# Shaping a minibinder to a DUF309 protein

A tryptophan, with its broad indole ring, is the most distinctive residue of the site studied here. It belongs to a DUF309 domain-containing protein from Ignavibacteria, the target of a 76-residue helical minibinder. Nothing here is measured in a laboratory: every structure and every effect on binding is a computed prediction.

Target sequence: MKDISIGINYFNSADFFLAHDFFEELWADCDREDRKFFQGLIQVSVGCYHLTCNNYSGALNQLNKGILKLNDYLPSYYNLNLIDFKNNIDKLIIELKGYFLNQSKKIDVGIIPTIKFN

Starting binder: QESEEAERLRKLMKRLLKKLVELFKGDKTAFEEFANSIDYTVDEILEITEDEEIKDILDEFLIELIRIDIQMAKQQ

The two are predicted to dock like this:
């Protein structure tokens, strides 16, 4: 299996299309117990991609689905600090929901968190 | 080793996806709404089924929907 750090580097560089594509390669090669984990990373990456395209409903939908899948792997998996990432994605989800309630300012993509290793 | 029934179901699911893409071409919003609804339904099935062949097929179906979704977003 290829090194997960390659996909994490794509994600942290805001190359969300490349990140999702790489995580799909890992999903295809992984054991069954890891499938939900990689599906979660794929969906979070797709959600962030939607955000860069100003599709806030698509972003919210995919982020919710992705984080729900990653919850099974808290606090850490593949030496990733997932609990930190989840807490920060939850904040982003709150911002997205606030947009729909108030039709407020465009959401700054700079608030998209990075995935850290432990 | 996949059973003949699971292999046939996989092929039918791929044909269904192709027809859905044709039906929704040019309507990205409708596709997103449909895909999100299907995603939710598939996740519910995956939580309650113990059949590993069905899980494999549904996992692949989900990934294909996600691929279509992000490809449509990219072409905007």
């Amino acid at each position: 299996m290829k090194d997960i750090s390659i996909g994490i580097n794509y994600f942290n560089s805001a190359d969300f299309f490349l990140a999702h594509d790489f995580f799909e390669e890992l999903w295809a090669d992984c054991d069954r117990e890891d499938r939900k984990f990689f599906q979660g990373l794929i969906q979070v990456s797709v959600g962030c991609y939607h955000l860069t395209c100003n599709n806030y409903s698509g972003a919210l939908n995919q982020l919710n689905k992705g984080i729900l899948k990653l919850n099974d792997y808290l606090p850490s998996y593949y030496n990733l600090n997932l609990i930190d990432f989840k807490n920060n994605i939850d904040k982003l989800i709150i911002e997205l929901k606030g947009y729909f309630l108030n039709q407020s300012k465009k959401i700054d993509v700079g608030i998209i968190p990075t995935i850290k290793f432990n | 080793q996949e059973s003949e029934e699971a292999e046939r179901l996989r092929k039918l699911m791929k044909r269904l996806l192709k027809k859905l893409v044709e039906l929704f071409k040019g309507d990205k919003t409708a596709f997103e709404e449909f895909a999100n609804s299907i995603d939710y339904t598939v996740d519910e099935i995956l939580e309650i089924t113990e059949d590993e062949e069905i899980k494999d097929i549904l996992d692949e179906f989900l990934i294909e929907l996600i691929r279509i979704d992000i490809q449509m977003a990219k072409q905007q």

The binder meets the target through its second and third helices. Each variant is made from the working design, the best so far, and compared with it. All replacements are in the binder.

## 1. Positions 60, 63 and 70

Following Glu60→Val, Ile63→Trp and Ile70→Met, the binder is predicted to bind much less tightly. On helix 3, Val60 only grazes the target's Trp27, against which the glutamate rested. Trp63 keeps the isoleucine's neighbours, target Glu24 and Trp27, and adds a hydrogen bond to Glu24. Met70 still meets target Phe17, His20, Val46 and Tyr49. Elsewhere, binder Asp39, Ile66 and Lys74 lose contacts, suggesting that bulkier side chains disturb the fit.

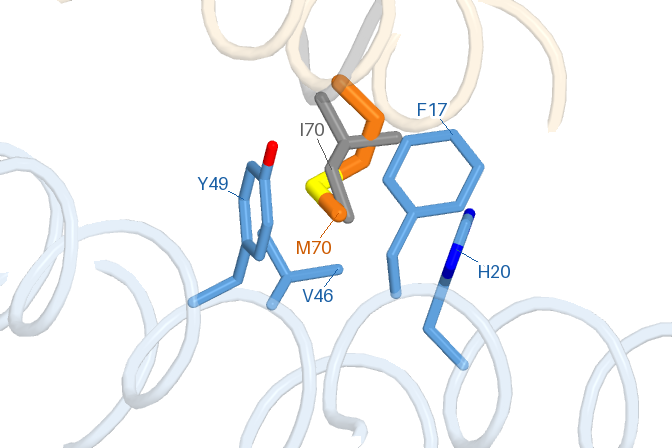
Ile70→Met beside target Phe17, His20, Val46 and Tyr49, with the old side chain gray, the new one orange and target residues blue. Dashes in these pictures mark polar contacts in a single prediction; only those that persist from model to model count as bonds in the text.

## 2. Positions 56, 66, 69 and 74

Together, Asp56→Glu, Ile66→Met, Asp69→Glu and Lys74→Ala are a neutral change for predicted binding. Glu56 keeps a salt bridge to target Arg35 but loses the one to Arg32, and Met66 lets go of target Val46. Glu69 preserves the hydrogen bond to target His50 and adds one to Gln62, while Ala74 still touches target Phe17 and Tyr49. Gains and losses may cancel, and the starting binder remains the working design.

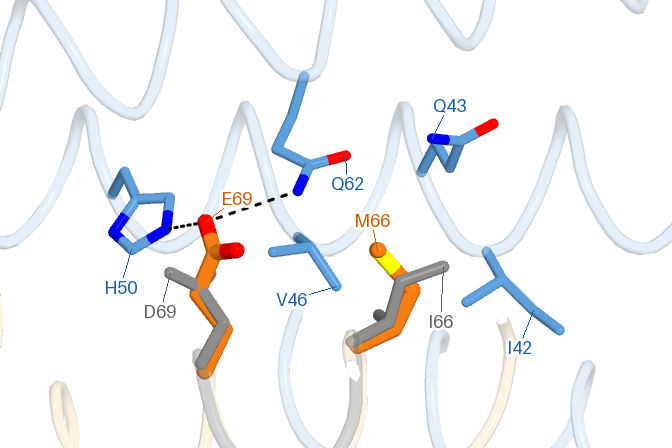
Ile66→Met and Asp69→Glu with target Ile42, Gln43, Val46, His50 and Gln62.

## 3. Positions 52 and 69

If Glu52→Asp and Asp69→Ala are made, binding is likely to be far poorer. The shorter Asp52 loses the salt bridge to target Arg32, and alanine cannot hydrogen-bond to target His50. The binder shifts, bringing its Arg10 near the target's like-charged Arg35. Either lost bond could have helped hold helix 3 in place.

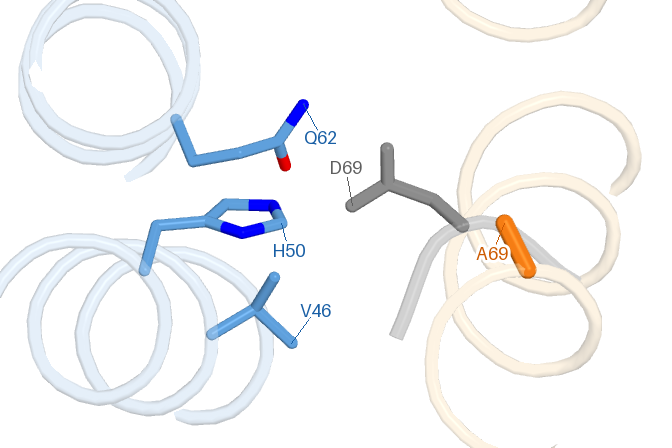
Asp69→Ala near target Val46, His50 and Gln62.

## 4. Positions 43, 59 and 70

If Asp43→Asn, Asp59→Leu and Ile70→Leu are introduced, binding is expected to weaken sharply. The variant cannot be placed reliably, so only the old contacts offer clues. Asp43 on helix 2 paired with target Lys69, and Asp59 on helix 3 with target Arg35; neither new residue carries a charge. Leucine also branches differently from isoleucine and may fit the largely aromatic patch around binder position 70 less well.

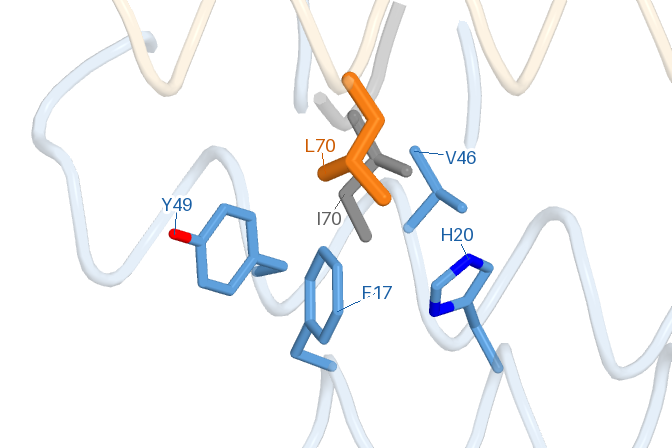
Ile70→Leu among target Phe17, His20, Val46 and Tyr49.

## 5. Positions 52 and 73

The prediction for Glu52→Asp with Ala73→Gln is an improvement. Near the end of helix 3, alanine touched only target Tyr49. Glutamine also reaches target His50 and Cys53, and its amide hydrogen-bonds to His50 and the loop residue Asn55. Asp52 touches target Arg32 without the former salt bridge, so Gln73 is the likelier source of the gain. Asp52 is evidently tolerable here, which casts suspicion on Ala69 in variant 3. Both replacements enter the working design.

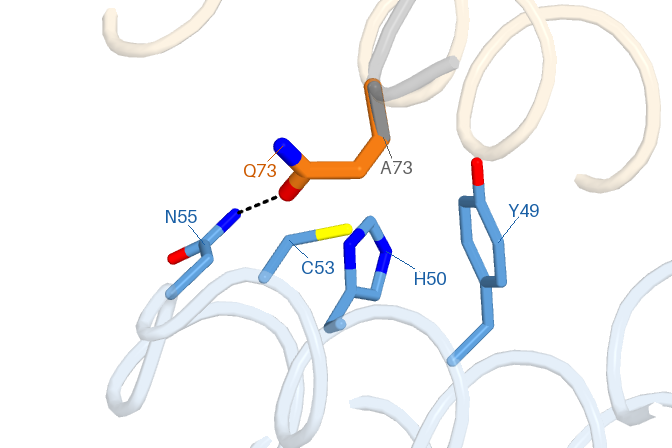
Ala73→Gln with target Tyr49, His50, Cys53 and Asn55.

## 6. Positions 59 and 63

Following Asp59→Arg and Ile63→Glu, the binder is modelled as binding far less tightly. No dependable arrangement of the complex emerges. In the earlier one, arginine would face target Arg35, the aspartate's salt-bridge partner, and glutamate would replace a hydrophobic side chain beside target Glu24 and Trp27. Repulsion between like charges is plausible at both places.

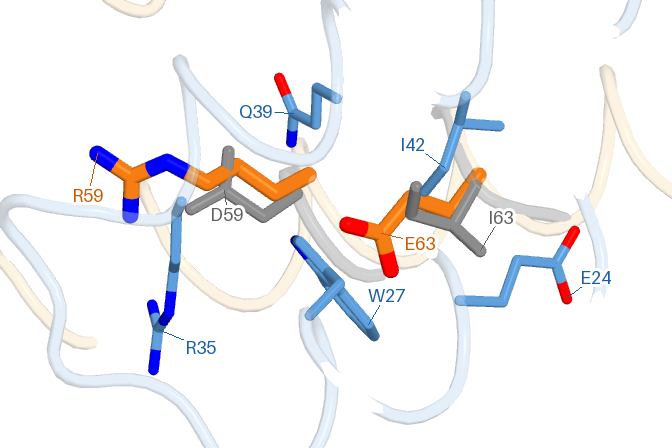
Ile63→Glu and Asp59→Arg, laid onto the earlier design's pose, with target Glu24, Trp27 and Arg35.

## 7. Positions 32, 39 and 47

Introduced into helix 2, Glu32→Ser, Asp39→Glu and Glu47→Trp are a major setback for predicted binding. The binder's position becomes uncertain. Serine may be too short for Glu32's hydrogen bond to target Asn55, and tryptophan cannot reproduce Glu47's salt bridge to target Lys36. Glu39 keeps the charge that paired with target Lys65 but extends it farther. The effects cannot be separated.

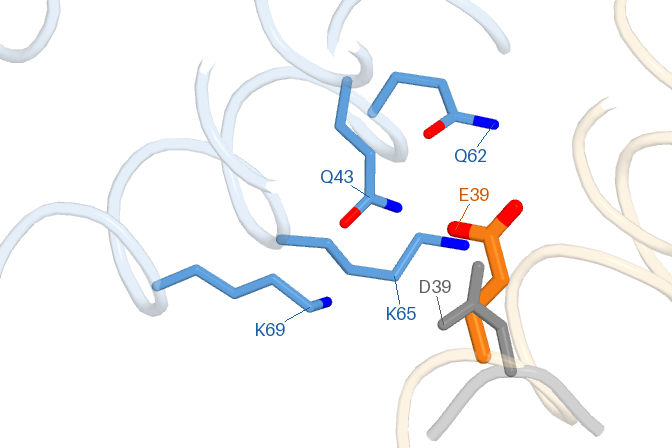
Asp39→Glu, laid onto the earlier design's pose, with target Gln43, Gln62, Lys65 and Lys69.

## 8. Positions 66 and 71

If Ile66→Tyr and Gln71→Arg are made, binding is likely to be much poorer. Tyr66 hydrogen-bonds to target Gln43 and meets Gln62, but gives up the isoleucine's contact with Val46. Arg71 lies against target Phe17, which glutamine only brushed. Meanwhile, binder Glu47 and Asp59 lose their salt bridges. The large ring may be unsettling its surroundings, at a cost the new contacts do not repay.

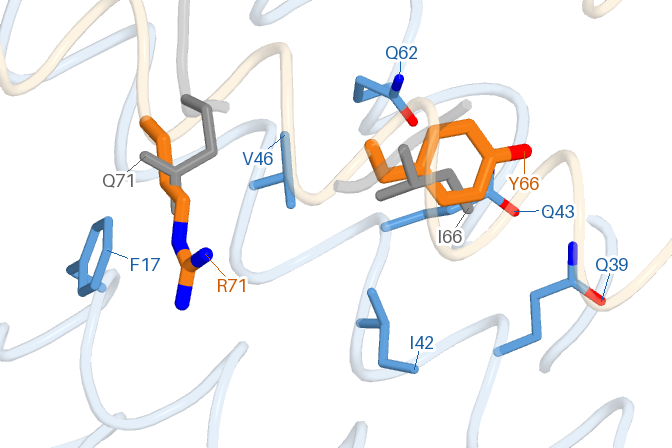
Ile66→Tyr and Gln71→Arg with target Phe17, Gln43, Val46 and Gln62.

## 9. Positions 36, 52 and 69

If Asn36→Val, Asp52→Glu and Asp69→Lys are introduced, predicted binding weakens greatly. The model settles on no clear placement. Glu52 merely restores the starting residue, so the other replacements are more suspect. Valine's side chain cannot make Asn36's hydrogen bond to target Lys65, and lysine puts a positive charge where Asp69 accepted hydrogen bonds from target His50 and Gln62.

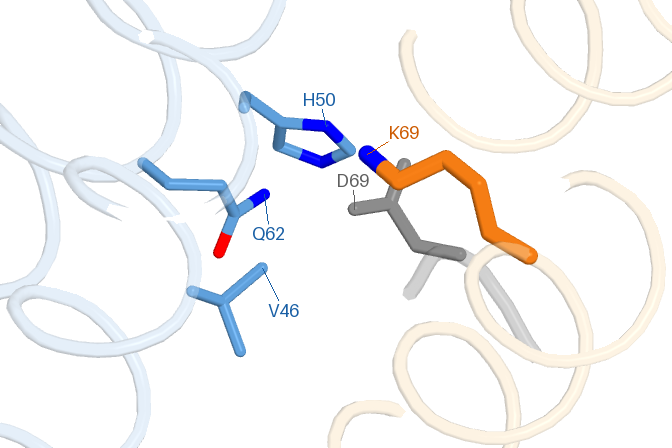
Asp69→Lys near target Val46, His50 and Gln62.

## 10. Positions 39 and 59

For Asp39→His with Asp59→Leu, the computed result is a large setback. His39 hydrogen-bonds to target Gln43 and Lys69 but lacks the aspartate's salt bridge to Lys65. Leu59 only skims target Trp27, Arg35 and Gln39. It thus surrenders the charge pairing with Arg35 and gains little hydrophobic contact, a likely contributor to the decline.

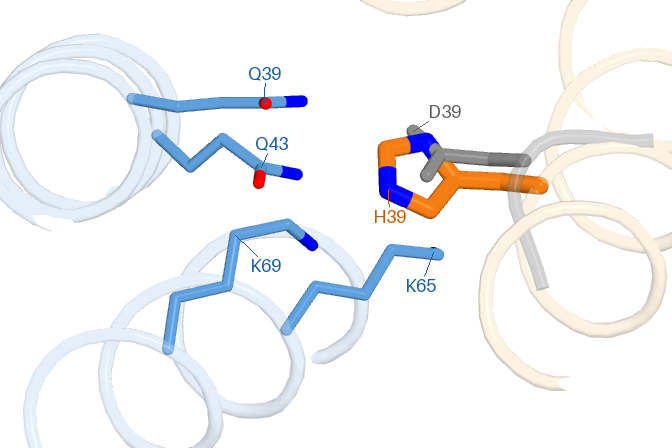
Asp39→His with target Gln39, Gln43, Lys65 and Lys69.

## 11. Positions 36, 59, 73 and 74

Following Asn36→Ile, Asp59→Thr, Gln73→Ser and Lys74→Val, the binder is expected to hold the target much less tightly. Ile36 loses the hydrogen bond to target Lys65, and Thr59 trades the salt bridge to target Arg35 for contact with Trp27. Ser73 falls short of glutamine's hydrogen bonds to target His50 and Asn55. Val74 touches target Tyr49 as well as Phe17, and binder Asp43 and Asp52 gain salt bridges, but these apparently do not compensate.

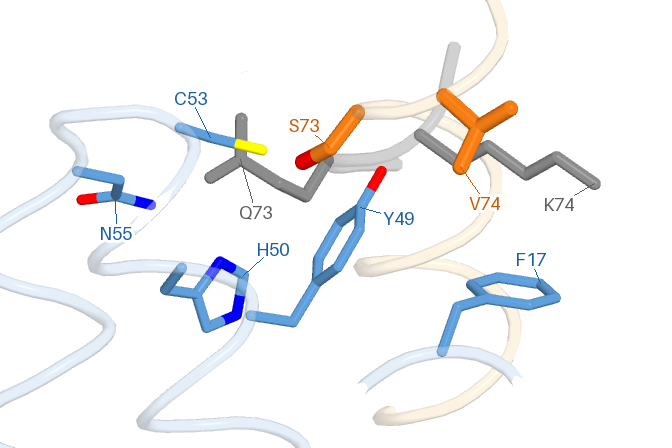
Gln73→Ser and Lys74→Val with target Phe17, Tyr49, His50, Cys53 and Asn55.

## 12. Positions 29, 36 and 39

Introduced into helix 2, Thr29→Glu, Asn36→Ser and Asp39→Gln are an improvement for predicted binding. Position 29 stays clear of the target. Ser36 preserves the contact with target Asn61 and the hydrogen bond to Lys65. Binder Gln39 forgoes the salt bridge to Lys65 but hydrogen-bonds to target Gln62 as well as Gln43, while binder Asp69 releases Gln62. An amide, able both to donate and to accept hydrogen bonds, may suit these glutamines. All three replacements are carried forward.

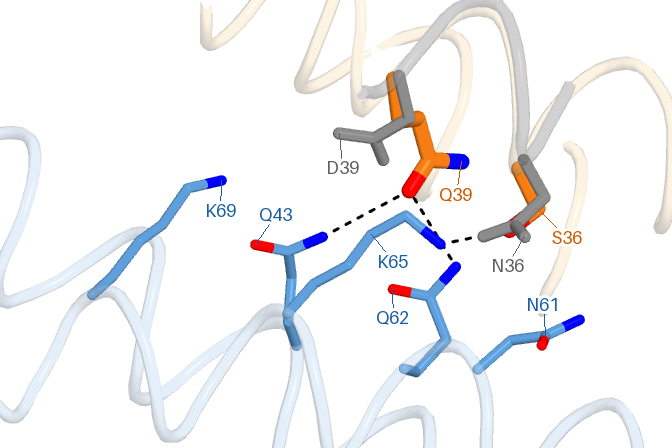
Asp39→Gln and Asn36→Ser with target Gln43, Asn61, Gln62 and Lys65.

## 13. Positions 52 and 70

If Asp52→Pro and Ile70→Ala are made, binding is likely to be far poorer. The predicted complex is too uncertain to read. Alanine would leave mostly empty the space that Ile70 filled among target Phe17, His20, Val46 and Tyr49. Proline removes the acid beside target Arg32 and may also constrain the start of helix 3.

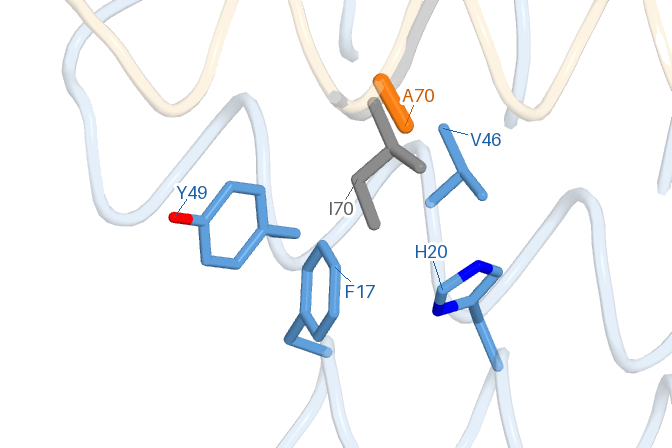
Ile70→Ala, laid onto the earlier design's pose, with target Phe17, His20, Val46 and Tyr49.

## 14. Positions 60, 69 and 70

If Glu60→Asp, Asp69→Ser and Ile70→Ala are introduced, binding is predicted to weaken severely. Again the binder finds no trustworthy position. Each side chain shrinks, which probably withdraws contact along helix 3: from target Trp27, from His50 and from the patch around Phe17 and Val46, respectively.

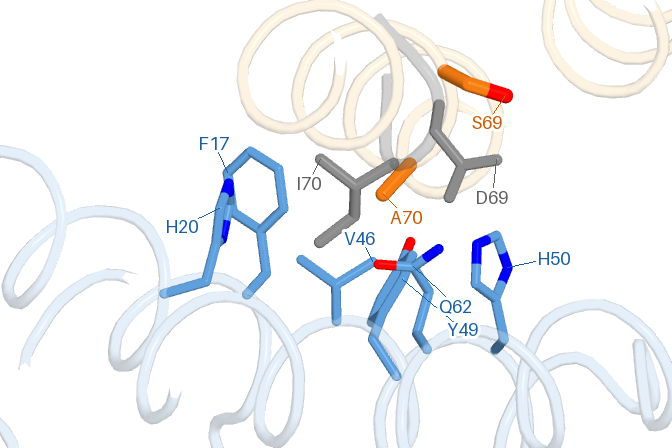
Ile70→Ala and Asp69→Ser with target Phe17, His20, Val46, Tyr49, His50 and Gln62.

## 15. Positions 40, 60 and 69

The forecast for Tyr40→Phe, Glu60→Arg and Asp69→Ser is a large setback. The binder moves, and none of the new residues keeps steady contact with the target. Their predecessors met target Lys65, Trp27 and His50, respectively. Binder Glu32 also loses its hydrogen bond to target Asn55. As in variants 3, 9 and 14, removing the acid at position 69 accompanies a steep decline, though never as the only change.

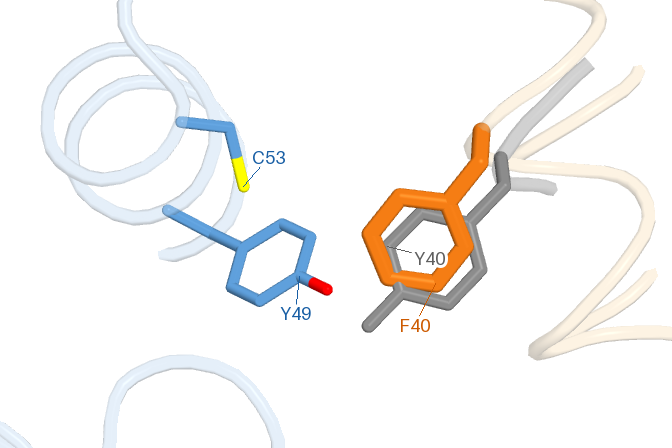
Tyr40→Phe, with the old binder laid onto the new pose, near target Tyr49 and Cys53.

## 16. Positions 26, 41, 63 and 74

Following Gly26→Asp, Thr41→Ile, Ile63→Val and Lys74→Arg, the binder is predicted to bind more tightly. Asp26, in a loop, and Ile41, on helix 2, make no lasting target contact. Val63 still meets target Glu24 and Trp27, and Arg74 still meets target Phe17 and Tyr49. Binder Asp59 and Arg67 gain contact with target Arg35 and Glu24, respectively, while binder Tyr40 leaves target Lys65. The smaller valine may let helix 3 settle closer, but the contacts do not clearly explain the gain. All four replacements are kept.

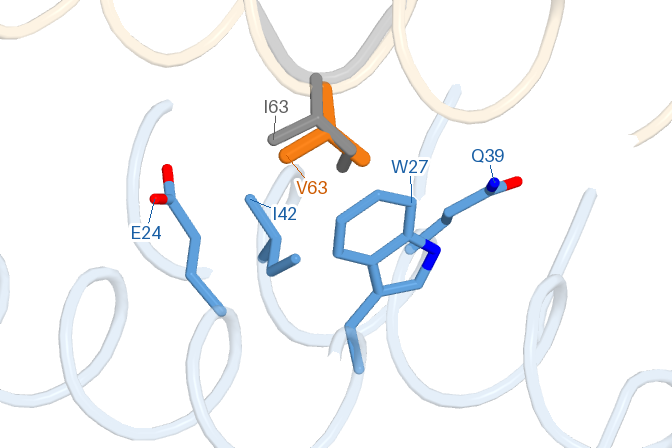
Ile63→Val with target Glu24, Trp27, Gln39 and Ile42.

## What the target wants from a binder

The best design combines the replacements of variants 5, 12 and 16. It is predicted to bind far better than the starting binder, with a confidently modelled interface.

Final binder: QESEEAERLRKLMKRLLKKLVELFKDDKEAFEEFASSIQYIVDEILEITEDDEIKDILDEFLVELIRIDIQMQRQQ

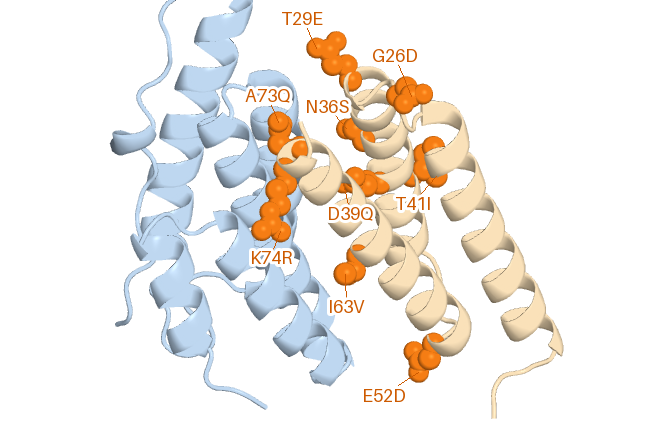
The final complex, with the target pale blue, the binder pale orange and side chains that differ from the start as orange spheres.

Every variant combines replacements, so preferences at single positions are inferences. Along helix 3, the predictions favor compact hydrophobic side chains: valine or isoleucine at 63 against target Trp27, isoleucine at 66 against target Val46, and isoleucine at 70 among target Phe17, His20, Val46 and Tyr49.

Around this core, they favor matched polar groups. Binder Asp56 and Asp59 face the target's Arg32 and Arg35, binder Arg67 pairs with target Glu24, and binder Glu60 rests against target Trp27. An acid at 69 serves target His50, and glutamine at 73 spans target His50 and Asn55. On helix 2, they favor a small hydrogen-bonding residue at 36 for target Lys65 and glutamine at 39 for target Gln43 and Gln62, with acids retained at 32, 43 and 47 for target Asn55, Lys69 and Lys36.

The predictions argue against large rings at binder positions 63 and 66, a negative charge at 63, hydrophobic residues at 36, shrinking or reshaping Ile70, and above all removing the acid at 59 or 69.